# Fitting a nanobody to a lipocalin-like surface

How do you cover a protein surface where oily side chains sit right beside polar ones? Burying hydrophobic groups pays, but burying a polar group without a hydrogen-bond partner costs. Our target, a lipocalin-like protein from Epilithonimonas, poses this problem across a patch of strands and loops where phenylalanine, leucine and valine mingle with serine and threonine.

Target sequence: MIKFLKKIFSSRNVIVEQSLLGNWKAIEFNDQKIEKVGFIDVNLNFQKEFVEIDTKLNSFGGLVETNSSGNWNLFGSILKTNFGESSAQSEVQFLDSNTIIFTPDPFFNSETVPFSKYVRDQN

Starting nanobody: DVQLVESGGGLVQPGGSLRLSCAASESIFRTIFMAWYRQGPGEQRELVAVILSNGIPMYADSVKGRFTISRDNAKNMVYLLMSNLRPEDTAVYYCNRFDEEPWGQGTQVTVSS

Here is the predicted structure of the unmutated complex.
Amino acid sequence: MIKFLKKIFSSRNVIVEQSLLGNWKAIEFNDQKIEKVGFIDVNLNFQKEFVEIDTKLNSFGGLVETNSSGNWNLFGSILKTNFGESSAQSEVQFLDSNTIIFTPDPFFNSETVPFSKYVRDQN
Amino acid sequence: DVQLVESGGGLVQPGGSLRLSCAASESIFRTIFMAWYRQGPGEQRELVAVILSNGIPMYADSVKGRFTISRDNAKNMVYLLMSNLRPEDTAVYYCNRFDEEPWGQGTQVTVSS
Repeated sequence: MIKFLKKIFSSRNVIVEQSLLGNWKAIEFNDQKIEKVGFIDVNLNFQKEFVEIDTKLNSFGGLVETNSSGNWNLFGSILKTNFGESSAQSEVQFLDSNTIIFTPDPFFNSETVPFSKYVRDQN
Repeated sequence: DVQLVESGGGLVQPGGSLRLSCAASESIFRTIFMAWYRQGPGEQRELVAVILSNGIPMYADSVKGRFTISRDNAKNMVYLLMSNLRPEDTAVYYCNRFDEEPWGQGTQVTVSS
């Protein structure tokens, strides 16, 4: 009884929110595999009430990059993000403490990235 | 079948403006990004601007502040508004999803006095 109640009171919502904080590197986009094209590099940085995304593209020896920031809220396993005029709602699933799946991706269009996988970046 | 049609090029004086258009098939348009590339005389094709599927733009340093990329998802269209044009912007301009065949015929932009 007490062991079971302690597990329940360790609140999954609090753990999930705190587990999002920090830097994450994209390793898989469902409709376009990052390793296939080798020229896109996407990094997320979740902070207390905002999230930053850094996107780099290298094609034909040209490099373009952008940094965007947005707001986020987590309710249960649902992540809501707002980047400028667009918003998204994504199911969050931890495969382990360093690997996360979004359905759909919280930044890109759900029609183009209905699934994404990120790993925690400890740099 | 993959279709890319660029238009809107022409001859313009330095400091002038042009708006390029790209009509793409739905299968091309459903990618993470669409981009404009350019190829000057005797040069390799280079990336100019990118628009992500969510509408966020990125630019090569040489065109930042002068060019604006945009998209209309309902029409499968991408645009490049070029302002304050310089002679070094002279090139054939192409749109594409990411460095893949097929390429369109492009649209010629010539900036000359």

Numbering is sequential along each chain, with no antibody scheme, and residues belong to the binder unless marked as the target's. Every structure and outcome here is computed, and none has been measured. Each candidate adds several substitutions to the running best, initially the starting nanobody, so its outcome belongs to the whole set.

## 1. F29S, L52I, Y59W

Would F29S, L52I and Y59W be expected to raise or lower binding relative to the starting design?

Prediction: Raise it, most likely.

In CDR1, F29 has no steady partner, whereas S29 hydrogen-bonds to target E111. In CDR2, I52 keeps leucine's contact with target F108, and position 59 stays peripheral. F33 also gains target F108, and F98 gains target L57 and S59. The new bond and fuller packing plausibly both help. This becomes the running best.

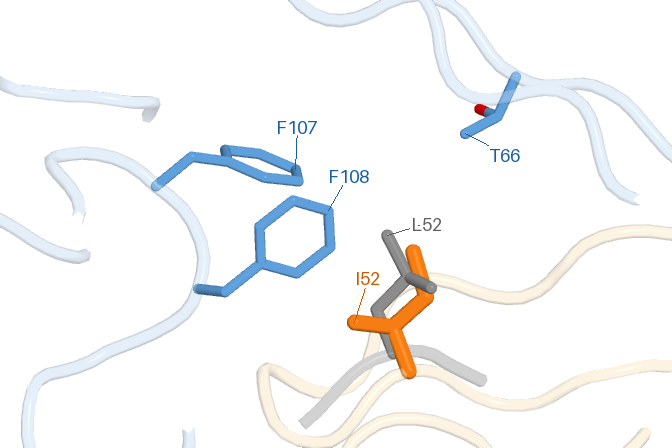
L52I near target T66, F107 and F108, with the old side chain gray, the new one orange and target residues blue. Throughout, dashed lines are the polar contacts of just the one model drawn; only those that persist from model to model count as bonds in the text.

## 2. R30G, I52T, W59F, D99N

Is the R30G, I52T, W59F, D99N variant worse at binding than the running best?

Prediction: No, it is better.

In CDR3, N99 keeps aspartate's hydrogen bond to target S59 without the charge, which may suit a partly buried spot, though it leaves target F60. The smaller T52 still meets target F108, while positions 30 and 59 only graze the surface. N54 gains target F108 and F98 gains target N58, but S29 loses its hydrogen bond. All four substitutions carry forward into the new running best.

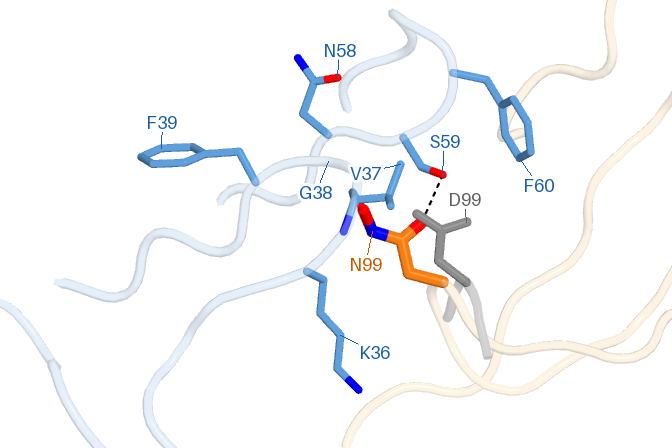
D99N near target F39, N58, S59 and F60.

## 3. G30H, F33K, M58N

How does the G30H, F33K, M58N variant stack up against the running best on binding?

Prediction: Far behind it.

The variant has no reliable modelled pose. In the running best, F33 lies against target I40, T55, L57 and F108, and M58 stretches over target T55, L57 and V64 through T66. A charge and a short amide probably suit these largely nonpolar contacts poorly. G30 is marginal to the interface.

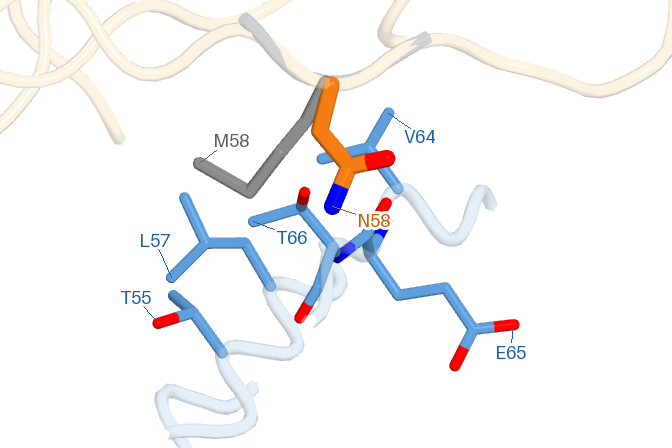
M58N laid onto the earlier design's pose, near target T55, L57, V64, E65 and T66.

## 4. G30I, F33A, N99G

I'm curious: do G30I, F33A and N99G leave the target bound more firmly?

Prediction: No, far less firmly.

A33 loses all of the ring's steady contacts, and G99 has no side chain to bond with target S59. I30 merely brushes target E111 and T112. Stripping away both packing and a hydrogen bond likely outweighs the small contacts gained elsewhere.

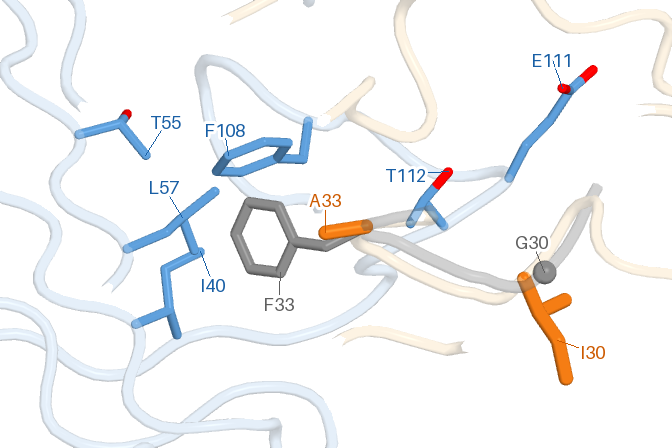
F33A and G30I near target I40, L57, F108 and T112.

## 5. P57Q, M58Y, F59Y

Would P57Q, M58Y and F59Y be expected to raise or lower binding?

Prediction: Lower it sharply, most likely.

Y58 reaches the same partners as methionine, and positions 57 and 59 stay peripheral. Yet F33 loses target T55, L47 loses target S59, and I56 loses target T66. A rigid ring may displace neighbours that flexible methionine accommodates, or losing proline may loosen the backbone.

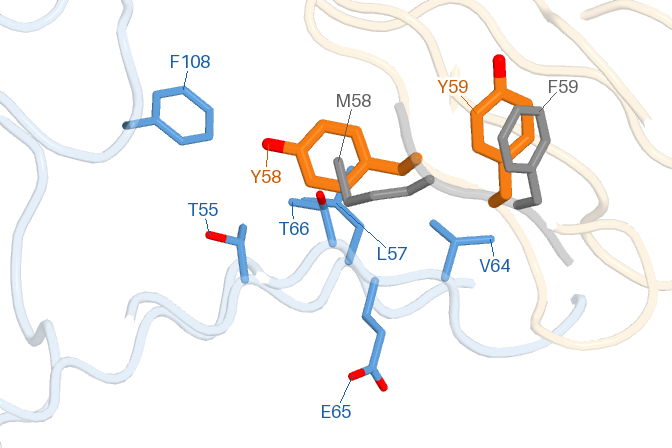
M58Y and F59Y near target T55, L57, V64, E65 and T66.

## 6. S29Y, F33Y, M58T, F98Y

Is the S29Y, F33Y, M58T, F98Y variant worse at binding than the running best?

Prediction: Yes, much worse.

No convincing complex emerges. F33 and F98 both rest on target I40 and L57, where added hydroxyls may be buried without partners. Threonine also lacks the reach of M58, while S29 has little contact to lose.

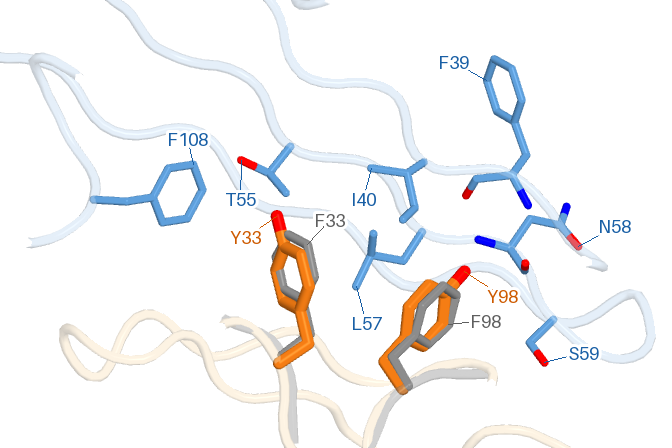
F98Y and F33Y laid onto the earlier design's pose, near target I40, L57 and F108.

## 7. V50W, I56H, F98H

How does the V50W, I56H, F98H variant compare with the running best?

Prediction: Well behind, by a wide margin.

Its placement is uncertain, leaving only the old contacts as a guide. V50 nestles against target L57 and V64, where tryptophan may not fit. Histidine brings polarity both to I56's spot beside target F107 and to F98's beside target I40 and L57.

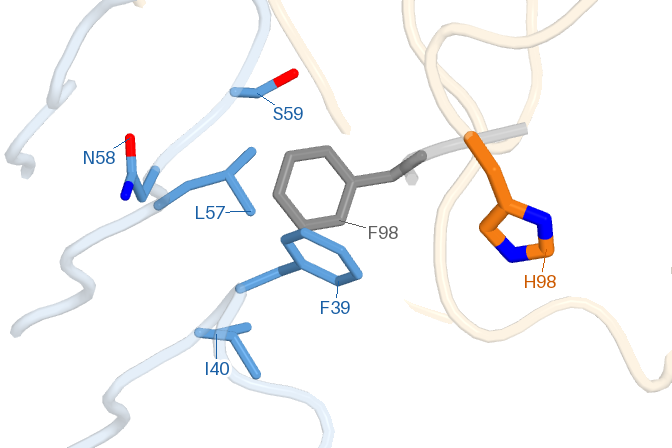
F98H near target F39, I40, L57, N58 and S59.

## 8. T31L, F33Y, F59T

Do T31L, F33Y and F59T give a firmer hold on the target?

Prediction: No, a much weaker one.

The binder shifts. Y33 keeps target L57 and picks up target F39, but gives up target I40, T55 and F108. I56, M58 and F98 also shed contacts. With positions 31 and 59 only skimming the surface, the added hydroxyl at 33 is a reasonable suspect.

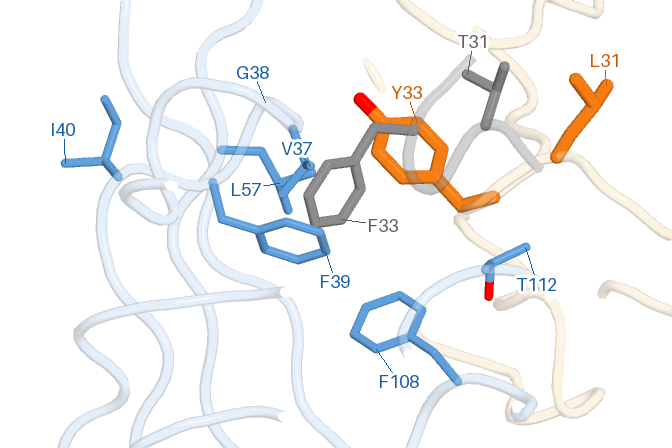
F33Y and T31L near target F39, I40, L57, F108 and T112.

## 9. S29F, I56R, N99D

Should we expect S29F, I56R and N99D to raise or lower binding?

Prediction: Lower it greatly, most likely.

R56 hydrogen-bonds to the backbone of target F107 but abandons isoleucine's packing against that residue and target T66. D99 touches target F60, while the bond to target S59 passes to framework Y37. F29 meets target E111. Since F29 and D99 both revert earlier changes, some of the loss may simply be earlier gains undone.

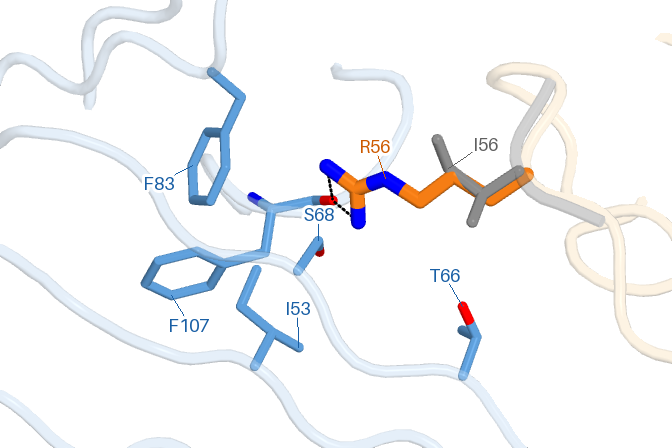
I56R near target T66, S68 and F107.

## 10. N54I, I56N, N99D

Is the N54I, I56N, N99D variant a poorer binder than the running best?

Prediction: Yes, far poorer.

N54 hydrogen-bonds to target S86 and the backbone of target F107. Isoleucine can do neither, although it lies against target F108 and N109. N56 finds no steady partner, and D99 again cedes target S59 to Y37. The swap seems to put polar and nonpolar groups each where the other fits better.

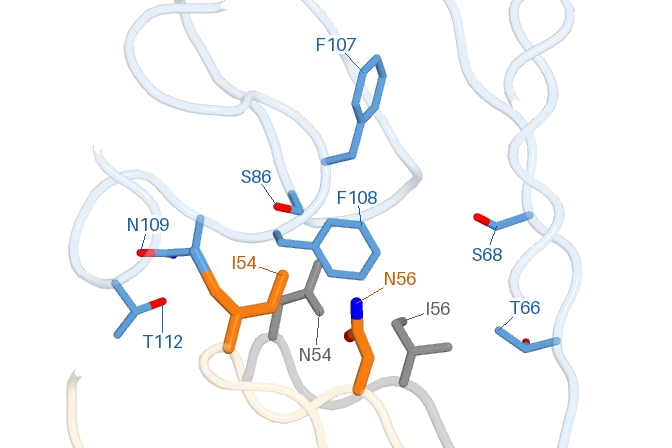
N54I and I56N near target T66, S86, F107, F108 and N109.

## 11. F98V, N99K, E100R

How does the F98V, N99K, E100R variant stack up on binding?

Prediction: A long way behind.

V98 keeps target L57 and meets target F39, but loses target I40, N58 and S59. K99 leans on target F39 instead of bonding to target S59, and position 100 has no steady contact either way. CDR3 apparently loses both reach and its polar anchor.

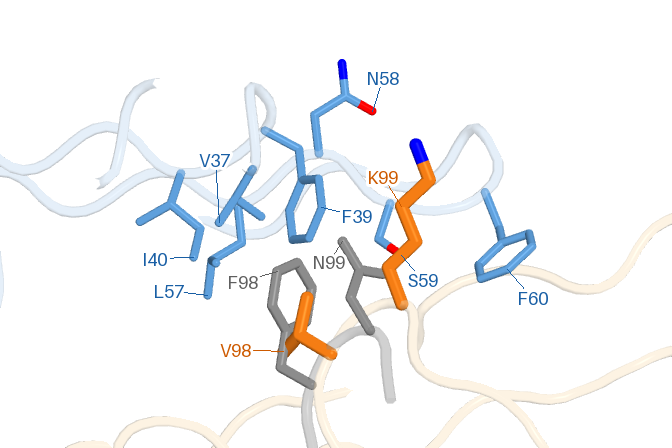
F98V and N99K near target F39, I40, L57, N58 and S59.

## 12. S29T, V50L, I56T

I wonder whether S29T, V50L and I56T leave the target more firmly bound?

Prediction: No, much less firmly.

T29 gains a backbone hydrogen bond to target T112, and L50 keeps valine's partners. However, T56 loses target F107 and hardly reaches target T66. S53 loses its bond to target T112, and I32 and F33 each give up packing. Modest changes in size may be enough to unsettle neighbouring contacts.

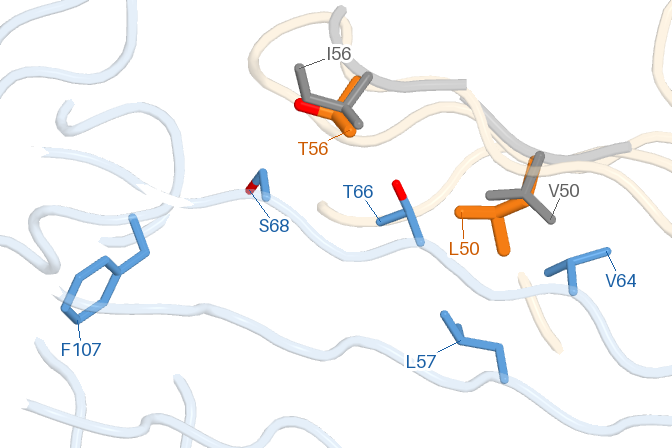
V50L and I56T near target L57, V64, T66 and F107.

## 13. T31S, V50D, N54D, P57E

Would T31S, V50D, N54D and P57E be expected to raise or lower binding?

Prediction: Lower it steeply, most likely.

The modelled binder finds no dependable position. D50 would bring charge to valine's oily spot against target L57 and V64, and D54 lacks asparagine's hydrogen-bond donor. Either could be costly, whereas T31 and P57 have only glancing contacts to lose.

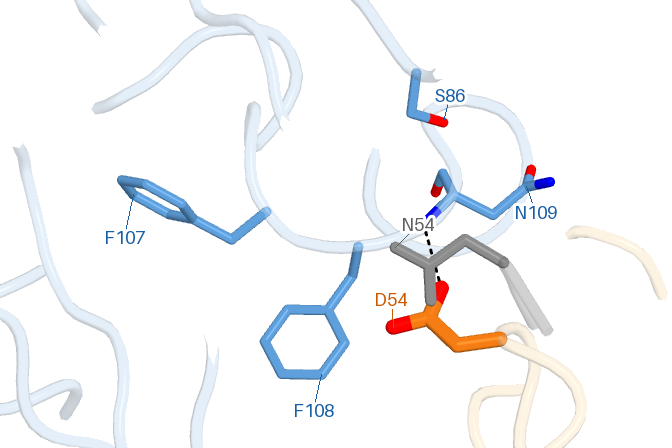
N54D near target S86, F107, F108 and N109.

## 14. I32F, V50Y, I56H, F59I

Is the I32F, V50Y, I56H, F59I variant worse at binding?

Prediction: Yes, far worse.

Here the docking is too uncertain to interpret. In the running best, I32 tucks against target F29, F108 and V113. It, V50 and I56 are all branched aliphatic residues, and rings may fit their spaces badly. F59 is peripheral.

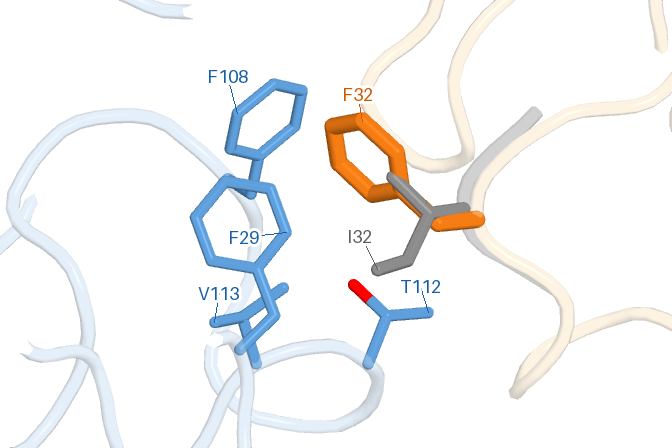
I32F laid onto the earlier design's pose, near target F29, F108, T112 and V113.

## 15. G30R, S53T, F98G, N99S

Where does the G30R, S53T, F98G, N99S variant stand against the running best?

Prediction: Far behind it.

G98 and S99 only brush target F39, forfeiting the ring's packing and the amide's hydrogen bond, though Y37 takes up target S59. T53 keeps serine's bond to target T112 but loses the backbone bond to target N109, and R30 stays marginal. The stripped CDR3 is the likeliest cause.

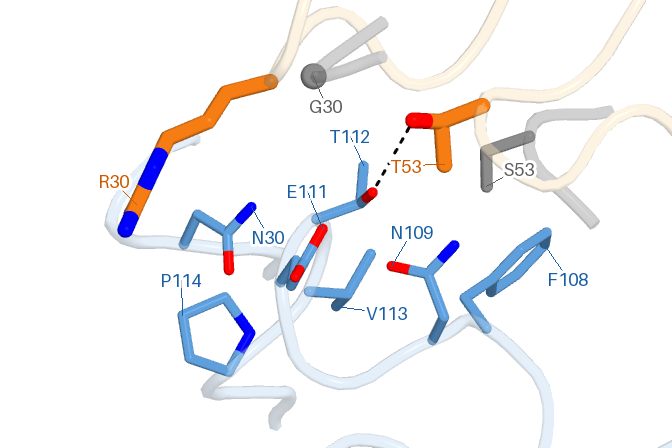
S53T and G30R near target N109, E111, T112 and P114.

## 16. G30S, T31W, I56V, M58L

Do G30S, T31W, I56V and M58L leave the target bound more firmly?

Prediction: No, less firmly.

V56 keeps target F107 but loses target T66, and L58 keeps methionine's partners except target L57. Positions 30 and 31 stay at the fringe, and Y37 replaces N99 in bonding to target S59. Staying aliphatic at 56 and 58 may explain why the drop is milder than the earlier ones.

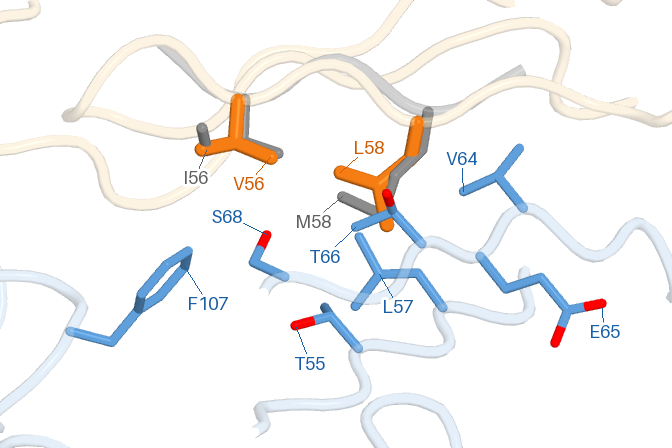
M58L and I56V near target L57, V64, T66 and F107.

## 17. T31D, V50L, T52H, N54H

Are T31D, V50L, T52H and N54H expected to raise or lower binding?

Prediction: Lower it heavily, most likely.

No trustworthy pose results. T52 and N54 both sit against target F108, where histidine rings could crowd each other and disrupt the bonds N54 makes. L50 adds bulk beside target L57 and V64, while D31 changes a fringe position.

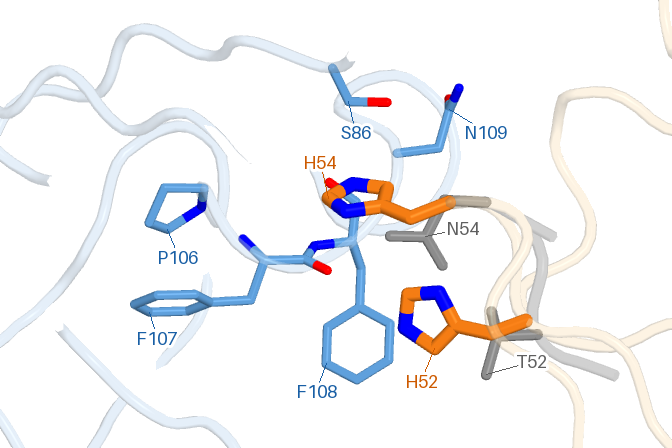
N54H and T52H near target S86, F107, F108 and N109.

## 18. S29H, F59V, F98H

Does the S29H, F59V, F98H variant bind worse than the running best?

Prediction: Yes, much worse.

H98 only grazes target I40, losing phenylalanine's packing across target L57, N58 and S59. N99 loses its hydrogen bond, and I56 slips off target T66. Positions 29 and 59 remain marginal, suggesting that the smaller, more polar ring at 98 is a poor stand-in.

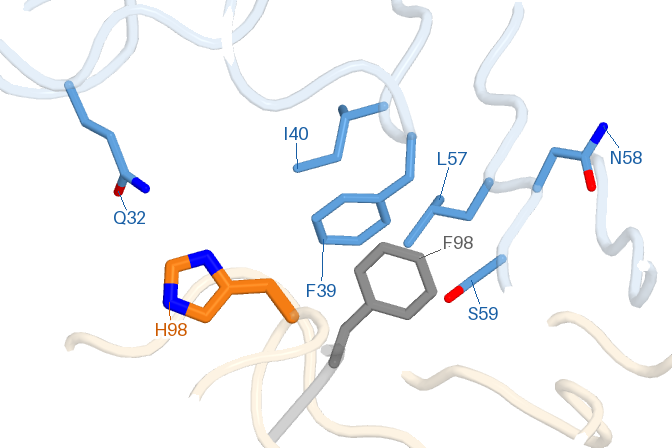
F98H near target F39, I40, L57, N58 and S59.

## What this target wants

The best design overall is candidate 2, predicted to bind far better than the start. It carries F29S, R30G, L52T, Y59F and D99N.

Final sequence: DVQLVESGGGLVQPGGSLRLSCAASESISGTIFMAWYRQGPGEQRELVAVITSNGIPMFADSVKGRFTISRDNAKNMVYLLMSNLRPEDTAVYYCNRFNEEPWGQGTQVTVSS

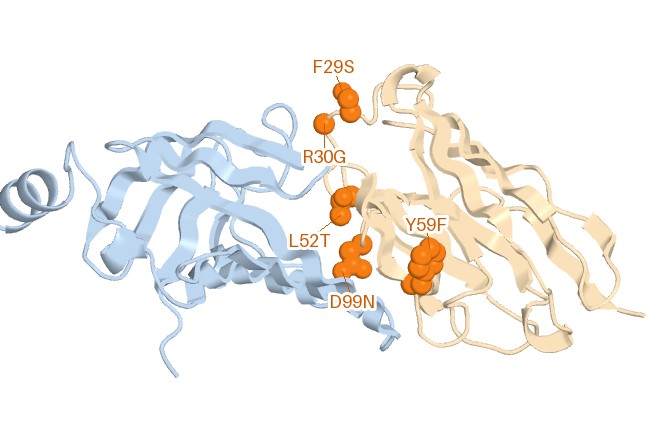
The final complex, with the target pale blue, the binder pale orange and side chains that differ from the start as orange spheres.

The predictions favor a hydrophobic core around target L57: phenylalanine at binder positions 33 and 98, compact valine at 50 and flexible methionine at 58. Isoleucines at 32 and 56 meet target F108 and F107, respectively, and T52 also rests on target F108. Framework Y37, R45 and W103 surround target F60, with L47 on target S59 and V64, though these were never varied.

They also favor small, neutral hydrogen-bonding residues around that core: S53 for target N109 and T112, N54 for target S86 and the backbone of target F107, and N99 for target S59. Binder positions 29 to 31, 57 and 59 make little direct contact.

Because substitutions always come in groups, each preference is an inference. Taken together, the predictions argue against putting charge or polar groups in the core, shrinking its phenylalanines, forcing rings into its aliphatic positions, or trading away its neighbouring hydrogen bonds.